# Reading a minibinder's interface with a DUF1353 protein

The surface this binder covers is mostly one face of a helix, where small alanines and glycines lie between longer, often charged side chains. A short neighboring helix adds a serine, an arginine and a tyrosine. The target is a DUF1353 domain-containing protein from Prosthecobacter, and the 63-residue minibinder meets it with its second and third helices and the loop between them.

Target sequence: MTSNLHLLARATQALFATWLLTHCASITPAPTVAFTDHRHAMLHADLEYVDVVTGQKILVPAGFVTDHASIPPSLRRYFEAGGQAYQYPAIIHDWLYWSQITNRAEADRIFAAAMEDCGVGEVKRKAIHAGVRAGGESAWKKNQKEREQGLFKVIPASYRDPRTWPANITWPQFRQHLFDSGVR

Starting binder: MLEEILKKMTYKEIKQLLDNIEKLVEKGEIDLDPNSPTGIIITAILEFAIENVDKLKKEEKQQ

Co-folded model of the target and the binder:
Amino acid sequence: MTSNLHLLARATQALFATWLLTHCASITPAPTVAFTDHRHAMLHADLEYVDVVTGQKILVPAGFVTDHASIPPSLRRYFEAGGQAYQYPAIIHDWLYWSQITNRAEADRIFAAAMEDCGVGEVKRKAIHAGVRAGGESAWKKNQKEREQGLFKVIPASYRDPRTWPANITWPQFRQHLFDSGVR
Amino acid sequence: MLEEILKKMTYKEIKQLLDNIEKLVEKGEIDLDPNSPTGIIITAILEFAIENVDKLKKEEKQQ
Repeated sequence: MTSNLHLLARATQALFATWLLTHCASITPAPTVAFTDHRHAMLHADLEYVDVVTGQKILVPAGFVTDHASIPPSLRRYFEAGGQAYQYPAIIHDWLYWSQITNRAEADRIFAAAMEDCGVGEVKRKAIHAGVRAGGESAWKKNQKEREQGLFKVIPASYRDPRTWPANITWPQFRQHLFDSGVR
Repeated sequence: MLEEILKKMTYKEIKQLLDNIEKLVEKGEIDLDPNSPTGIIITAILEFAIENVDKLKKEEKQQ
């Protein structure tokens, strides 16, 4: 029975596959907690990204609520079903579209760079980048309007324990609840 | 019809098509209006590229 050599080969393949799945070297990963609306999730820790082109450090703060709304509806499914290679770049893109610490073109460039760091192939990145360049303006303007209205997308630390949230609450309901309680 | 045309394109040709789309987007000449013929066509091209590029890349290397 040569089963020991076959087991070592399988173990080696599993270790290599695990190593390949740990791309995103420029991203410090963070867990998310989903709302019951199946659209919104809260970051439970800071997510850090270092843009290798500019050296800019981007911190997506704990409590940020991500929903992939910065991505045109026709392309969102690739990010909703995608693994880590798509999830973290999408969170970074949502944050830049909300915070607007860059302009939209730079946010879209950073998105493509984060996807490259996470191992997304060139043609997929070009297609997705073209999509957000062509279709991202409405989400950008909507976020600007919401911020001007005093809405927020970062849940304060004292409200981040999901065990304390009202049962079956959606993000829009929870944000309104917090806003009515004086959160800004 | 569009999918049949795209399936005949090489990996390099799809890359060039996407580059041309990006140039038109940056000039403000197209958008992703889901109700316009242009928006429908552009969306279909982007979706095809995302879904099929690995196969096209493999086929091009075998040539």

Nothing here is measured: the structures are computed, and each effect on binding is a prediction from the modelled interface. Each step mutates the template, the best design so far, which changes only when a step improves on it. Mutations are always in the binder, and every residue numbered 72 or higher is the target's.

## The core and its charged border

Step 1. Binder Lys15 forms a salt bridge with target Glu122 and touches Val123, while Leu46 rests on Ala127 and Ala130. Imagine a version differing only by K15E and L46V. How would its affinity compare?

Result: Lower predicted affinity than the template. Glu15 pairs with Lys126 but sits near the like charge of Glu122. Val46 touches Leu75, Ala127 and Gly131, and binder Leu18 and Leu32 lose some packing. Repulsion, a looser core or both may be responsible.

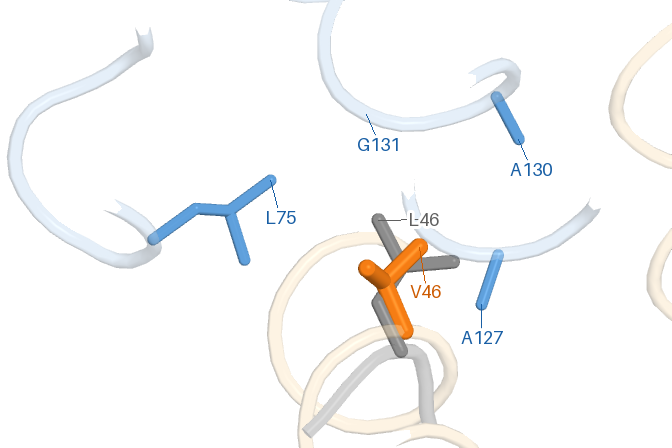
L46V near Leu75, Ala127, Ala130 and Gly131, with the old side chain gray, the new one orange and target residues blue. Each close-up shows one of several predicted models, with close polar atoms joined by dashes; the text follows the consensus of the predictions, so the two can differ.

Step 2. Glu22 hydrogen-bonds to target His129 and touches Ala130, which also meets Leu46. Do E22D and L46F leave binding intact?

Result: No, predicted binding is badly impaired, and no reliable pose emerges. Aspartate may fall short of the histidine, or phenylalanine may crowd the core.

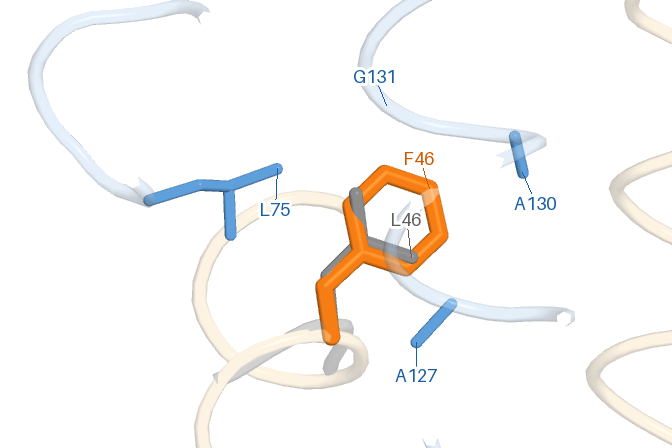
L46F beside target Leu75, Ala127, Ala130 and Gly131.

Step 3. Asp31 grazes target Ala134, Glu47 pairs with Arg77, and Asp54 pairs with Lys124. How do D31T, E47Q and D54W change affinity?

Result: They probably raise it, and this becomes the template. Gln47 hydrogen-bonds to the backbone of Ser74 and lies against Tyr78. Thr31 still only grazes Ala134, and Trp54 finds no lasting contact. The lost salt bridges seem dispensable, perhaps because water competes well for exposed charges, but no single mutation can be credited.

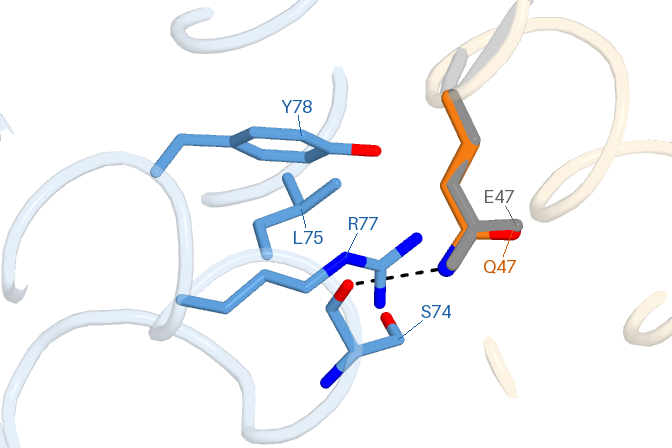
E47Q among target Ser74, Leu75, Arg77 and Tyr78.

Step 4. Val25 lies against target Arg133 and Ala134, and Leu46 against Ala127. Would V25Y and L46F hurt how the binder sticks?

Result: Yes, they are predicted to hurt severely, leaving the pose uncertain. L46F has now appeared in two such variants, which suggests crowding, though Tyr25 also adds bulk.

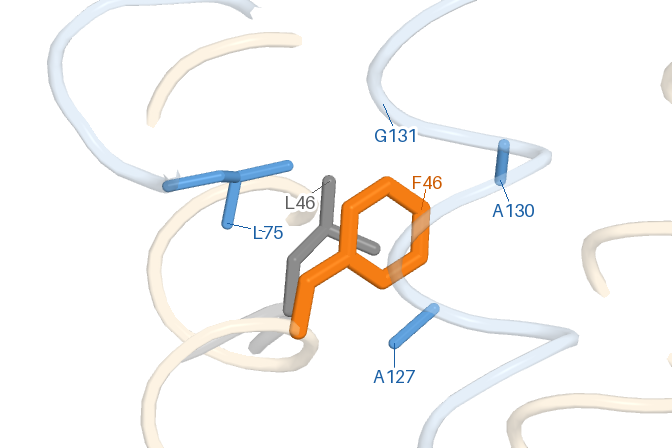
L46F with target Leu75, Ala127, Ala130 and Gly131.

Step 5. Lys15 pairs with target Glu122 and touches Val123. Glu51 pairs with Arg77 and both hydrogen-bonds to and leans on Tyr78. Is the K15I, E51D variant a stronger or weaker binder?

Result: Stronger, by prediction, so both mutations carry forward. Ile15 covers Glu122, Val123 and Lys126, while Asp51 keeps glutamate's interactions. Charged side chains have nonpolar stems, and covering them may be worth more here than a salt bridge.

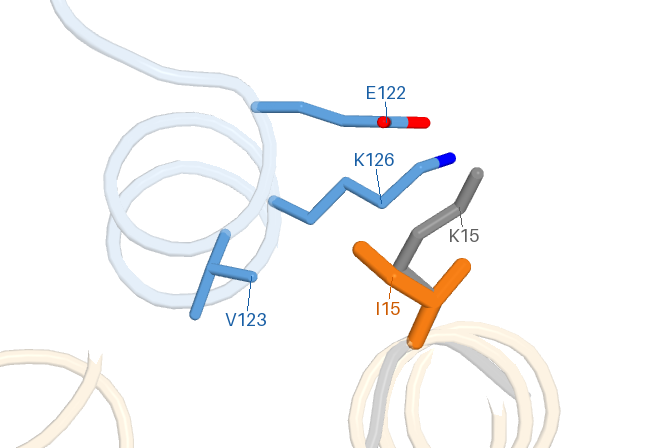
K15I against target Glu122, Val123 and Lys126.

## The second helix and the loop

Step 6. Leu18 nestles among target Val123, Lys126 and Ala127, and Thr31 brushes Ala134. Imagine the template with L18Y and T31V. How would its affinity compare?

Result: Far lower in the prediction, with no dependable pose. Position 31 is peripheral, so the likelier cause is a tyrosine too large for leucine's space.

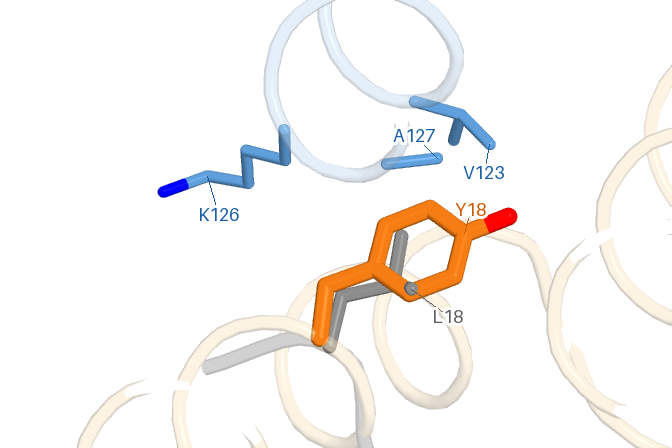
L18Y by target Val123, Lys126 and Ala127, with the variant laid onto the template's pose.

Step 7. Glu22 hydrogen-bonds to target His129, Leu32 covers Pro72, Gly131, Ala134 and Gly135, and Val53 meets Val123 and Lys124. Do E22M, L32D and V53A leave binding intact?

Result: No, computed binding suffers greatly, and the binder docks differently. Met22 moves to the area around Tyr78 and Ala127, Asp32 to the backbone of Glu122 and Val123, and Ala53 to Arg133. Burying a charge on Leu32's nonpolar patch would be costly, which may explain the move.

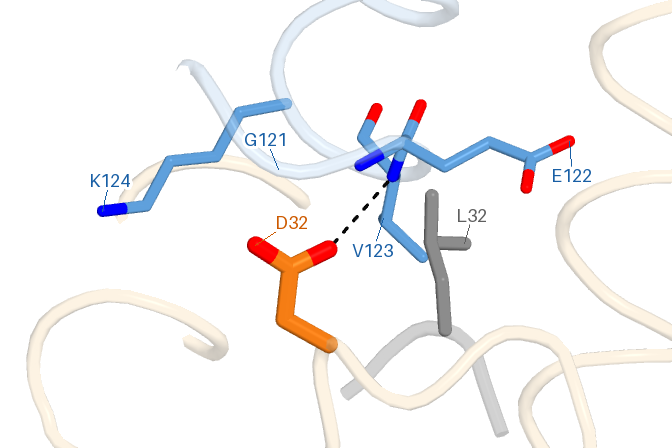
L32D near target Gly121, Glu122, Val123 and Lys124, with the old binder laid onto the new pose.

Step 8. Leu32 spans the target patch from Pro72 to Gly135, and Asp51 engages Arg77 and Tyr78. How do L32M and D51I change affinity?

Result: They probably lower it. Met32 retains Gly131 and Ala134 but misses Pro72 and Gly135. Ile51 touches Tyr78 but cannot form a salt bridge or a side-chain hydrogen bond. Either loss could matter.

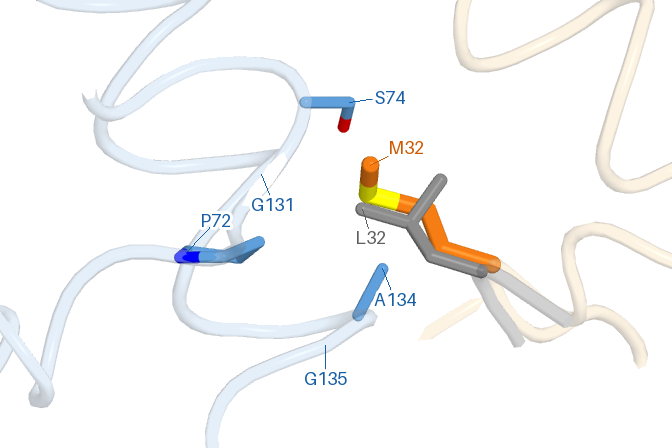
L32M beside target Pro72, Gly131, Ala134 and Gly135.

Step 9. Ile21 only skims target Ala130, while Glu26 pairs with Arg133. Would I21A and E26S hurt binding?

Result: Yes, the predicted harm is large, and no pose is convincing. Serine gives up the charge, and alanine may weaken the binder's own core, but the contacts alone hardly explain so large a drop.

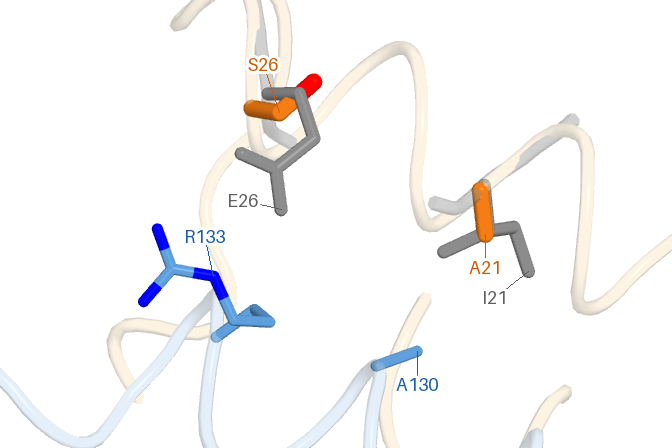
E26S and I21A near target Arg133 and Ala130, with the variant laid onto the template's pose.

## The third helix and the neighboring rim

Step 10. Gln47 hydrogen-bonds to the backbone of target Ser74 and has a backbone hydrogen bond with Tyr78. Val53 touches Val123 and Lys124. Is the Q47F, V53W variant stronger or weaker?

Result: Much weaker, as modelled, and it cannot be placed with confidence. Phenylalanine lacks glutamine's amide, and either aromatic side chain may hold the helices apart.

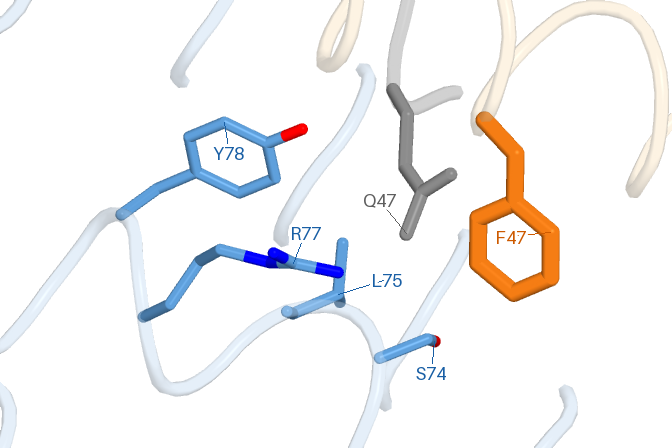
Q47F near target Ser74, Leu75, Arg77 and Tyr78.

Step 11. Glu26 pairs with target Arg133, and Gln47 hydrogen-bonds with Ser74 and Tyr78. Imagine a version with E26D and Q47L. How would its affinity compare?

Result: Predicted affinity is far below the template's. Asp26 keeps the salt bridge, whereas Leu47 merely rests on Tyr78. That points toward the lost hydrogen bonding at 47, without proving it.

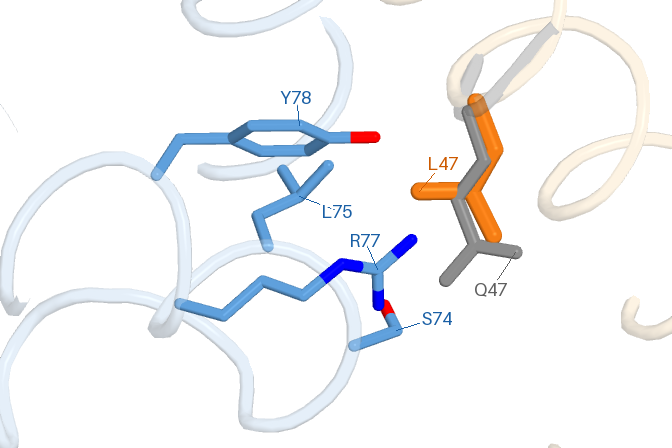
Q47L near target Ser74, Leu75, Arg77 and Tyr78.

Step 12. Ile14 scarcely reaches target Val123, and Glu22 hydrogen-bonds to His129. Do I14M and E22M leave binding intact?

Result: Yes, and they are predicted to improve it, making this the template. Met14 settles onto Val123, and Met22 stretches across His129, Ala130 and Arg133. Long, flexible side chains plausibly fill gaps at the rim. E22M also appeared in step 7, so its companions there probably caused that drop.

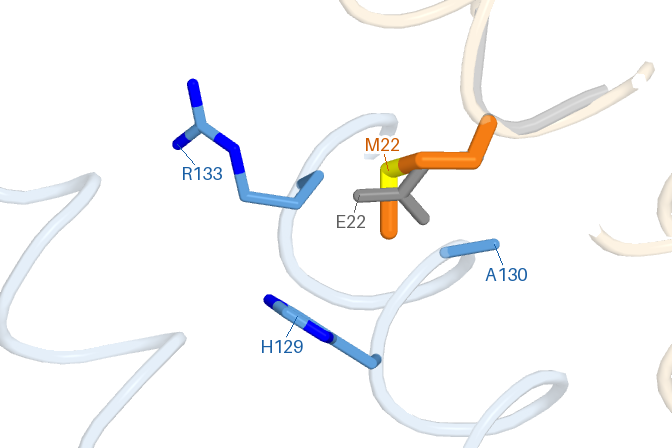
E22M across target His129, Ala130 and Arg133.

Step 13. Ile15 covers target Glu122, Val123 and Lys126, and Gln47 bonds to the Ser74 backbone. How do I15K and Q47E, both starting residues, change affinity?

Result: They probably lower it sharply. The salt bridges to Glu122 and Arg77 return, but the Ser74 bond goes, and binder positions 11, 14 and 15 all lose their packing on Val123. The charge pairs apparently cannot repay those losses.

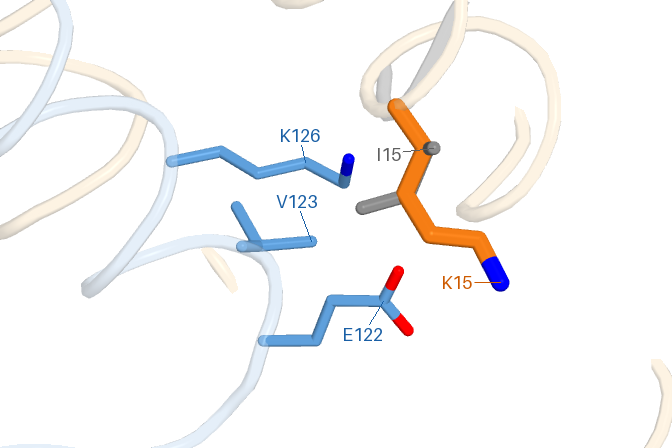
I15K beside target Glu122, Val123 and Lys126.

Step 14. Leu18 sits among target Val123, Lys126 and Ala127, and Gln47 bonds to Ser74. Would L18V and Q47M hurt binding?

Result: Yes, a steep loss is predicted, with no trustworthy pose. Valine may underfill the space and suits helices less well, while methionine has glutamine's reach without its amide.

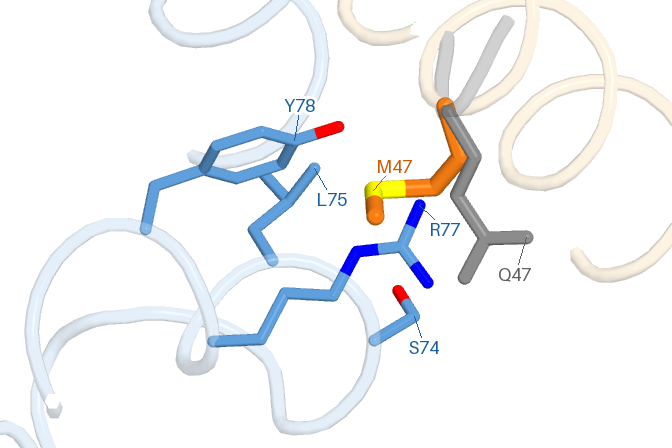
Q47M near target Ser74, Leu75, Arg77 and Tyr78.

## The loop and the central contacts

Step 15. Leu32 covers target Pro72, Gly131, Ala134 and Gly135, and Val53 touches Val123. Is the L32F, V53I variant stronger or weaker?

Result: Weaker, the prediction says. Phe32 reaches only Ala134 and Gly135. Ile53 keeps Val123, but Met14 loses it. A flat ring may fit the patch less closely than branched leucine.

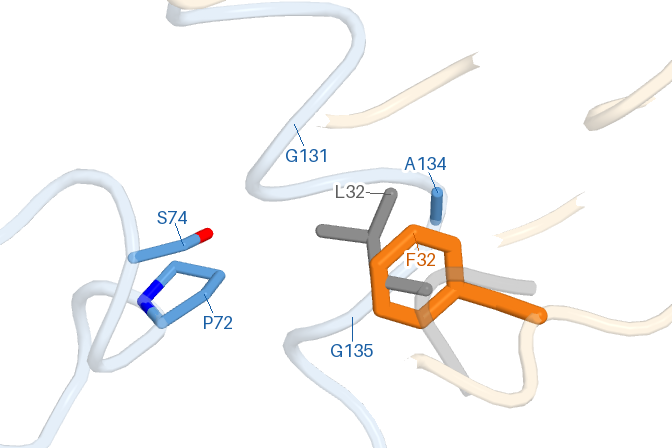
L32F beside target Pro72, Gly131, Ala134 and Gly135.

Step 16. Leu46 rests on target Ala127, and Gln47 bonds to the Ser74 backbone. Imagine a version with L46A and Q47N. How would its affinity compare?

Result: Much lower computed affinity. Ala46 still touches Ala127, but the shorter Asn47 bonds to Tyr78 instead of Ser74, and Leu32 loses most of its patch. The loop also loosened in step 1, hinting that Leu46 helps support it.

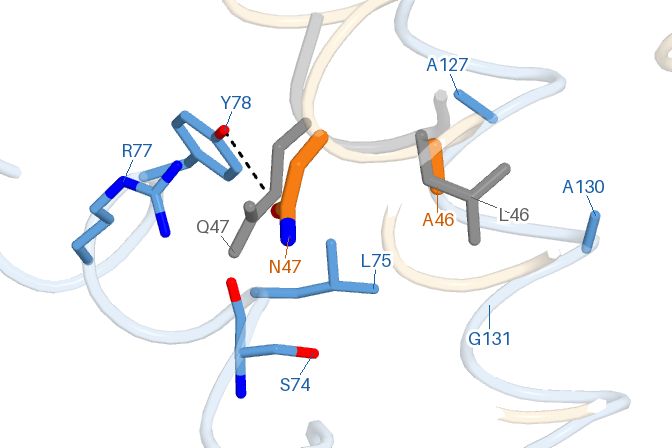
Q47N and L46A near target Ser74, Tyr78 and Ala127.

Step 17. Met14 touches target Val123, and Ile50 lies against Tyr78, Ala127 and Ile128. Do M14V and I50L leave binding intact?

Result: No, they are predicted to impair it. Leu50 keeps isoleucine's partners and adds Lys124, while Val14 hardly reaches Val123. The shorter side chain at 14 may be the cost, though the contacts do not settle it.

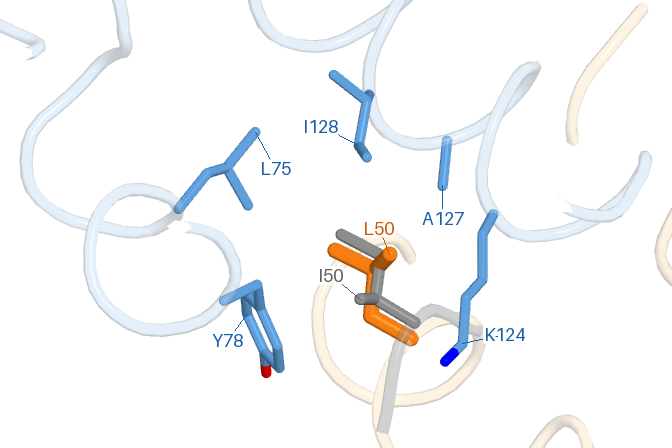
I50L among target Tyr78, Lys124, Ala127 and Ile128.

Step 18. Asp19 pairs with target Lys126, Leu32 covers the patch by Pro72, and Asp51 engages Arg77 and Tyr78. How do D19Q, L32Q and D51N change affinity?

Result: They probably lower it greatly, and the binder shifts to another pose. Gln19 and Asn51 hold no stable contacts, and Gln32 lands on Lys124. As in step 7, a polar residue at 32 accompanies the move, although losing both salt bridges could contribute.

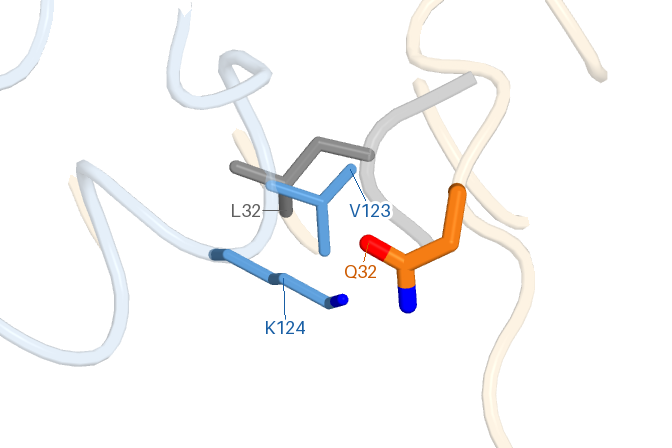
L32Q near target Val123 and Lys124, with the old binder laid onto the new pose.

## The whole interface

The best design is the template from step 12, carrying I14M, K15I, E22M, D31T, E47Q, E51D and D54W. It is predicted to bind far better than the starting design, with a confidently modelled interface.

Final binder: MLEEILKKMTYKEMIQLLDNIMKLVEKGEITLDPNSPTGIIITAILQFAIDNVWKLKKEEKQQ

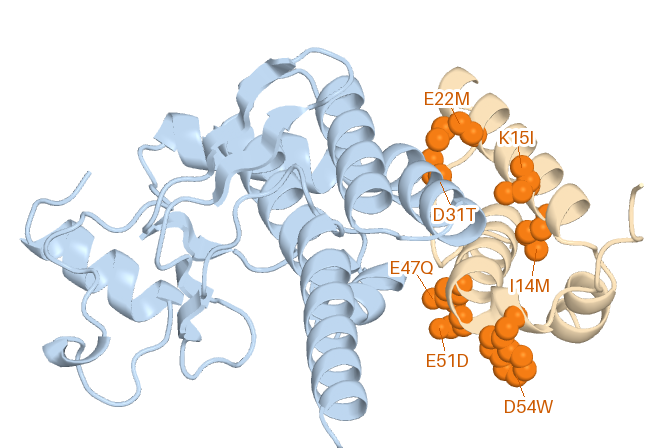
The final complex, with the target pale blue, the binder pale orange and the side chains that differ from the start as orange spheres.

Because mutations came in groups, preferences at single positions are inferences. The predictions favor a close-fitting nonpolar core along the target's small residues: binder Leu18, Leu46 and Ile50 around Ala127, and Leu32 over Pro72, Gly131, Ala134 and Gly135. They favor nonpolar cover at the rim too, with Tyr11, Met14, Ile15 and Val53 around target Val123, and Met22 and Val25 toward Arg133.

The favored polar contacts are specific: glutamine at 47 for the target's Ser74 backbone, an acid at 51 for Arg77 and Tyr78, and Asp19 for Lys126. Thr31 and Trp54 have no clear interface role. The predictions argue against aromatic or smaller replacements for the core leucines, polar residues at 32, replacing Gln47, and trading the packing on Val123 for an exposed salt bridge.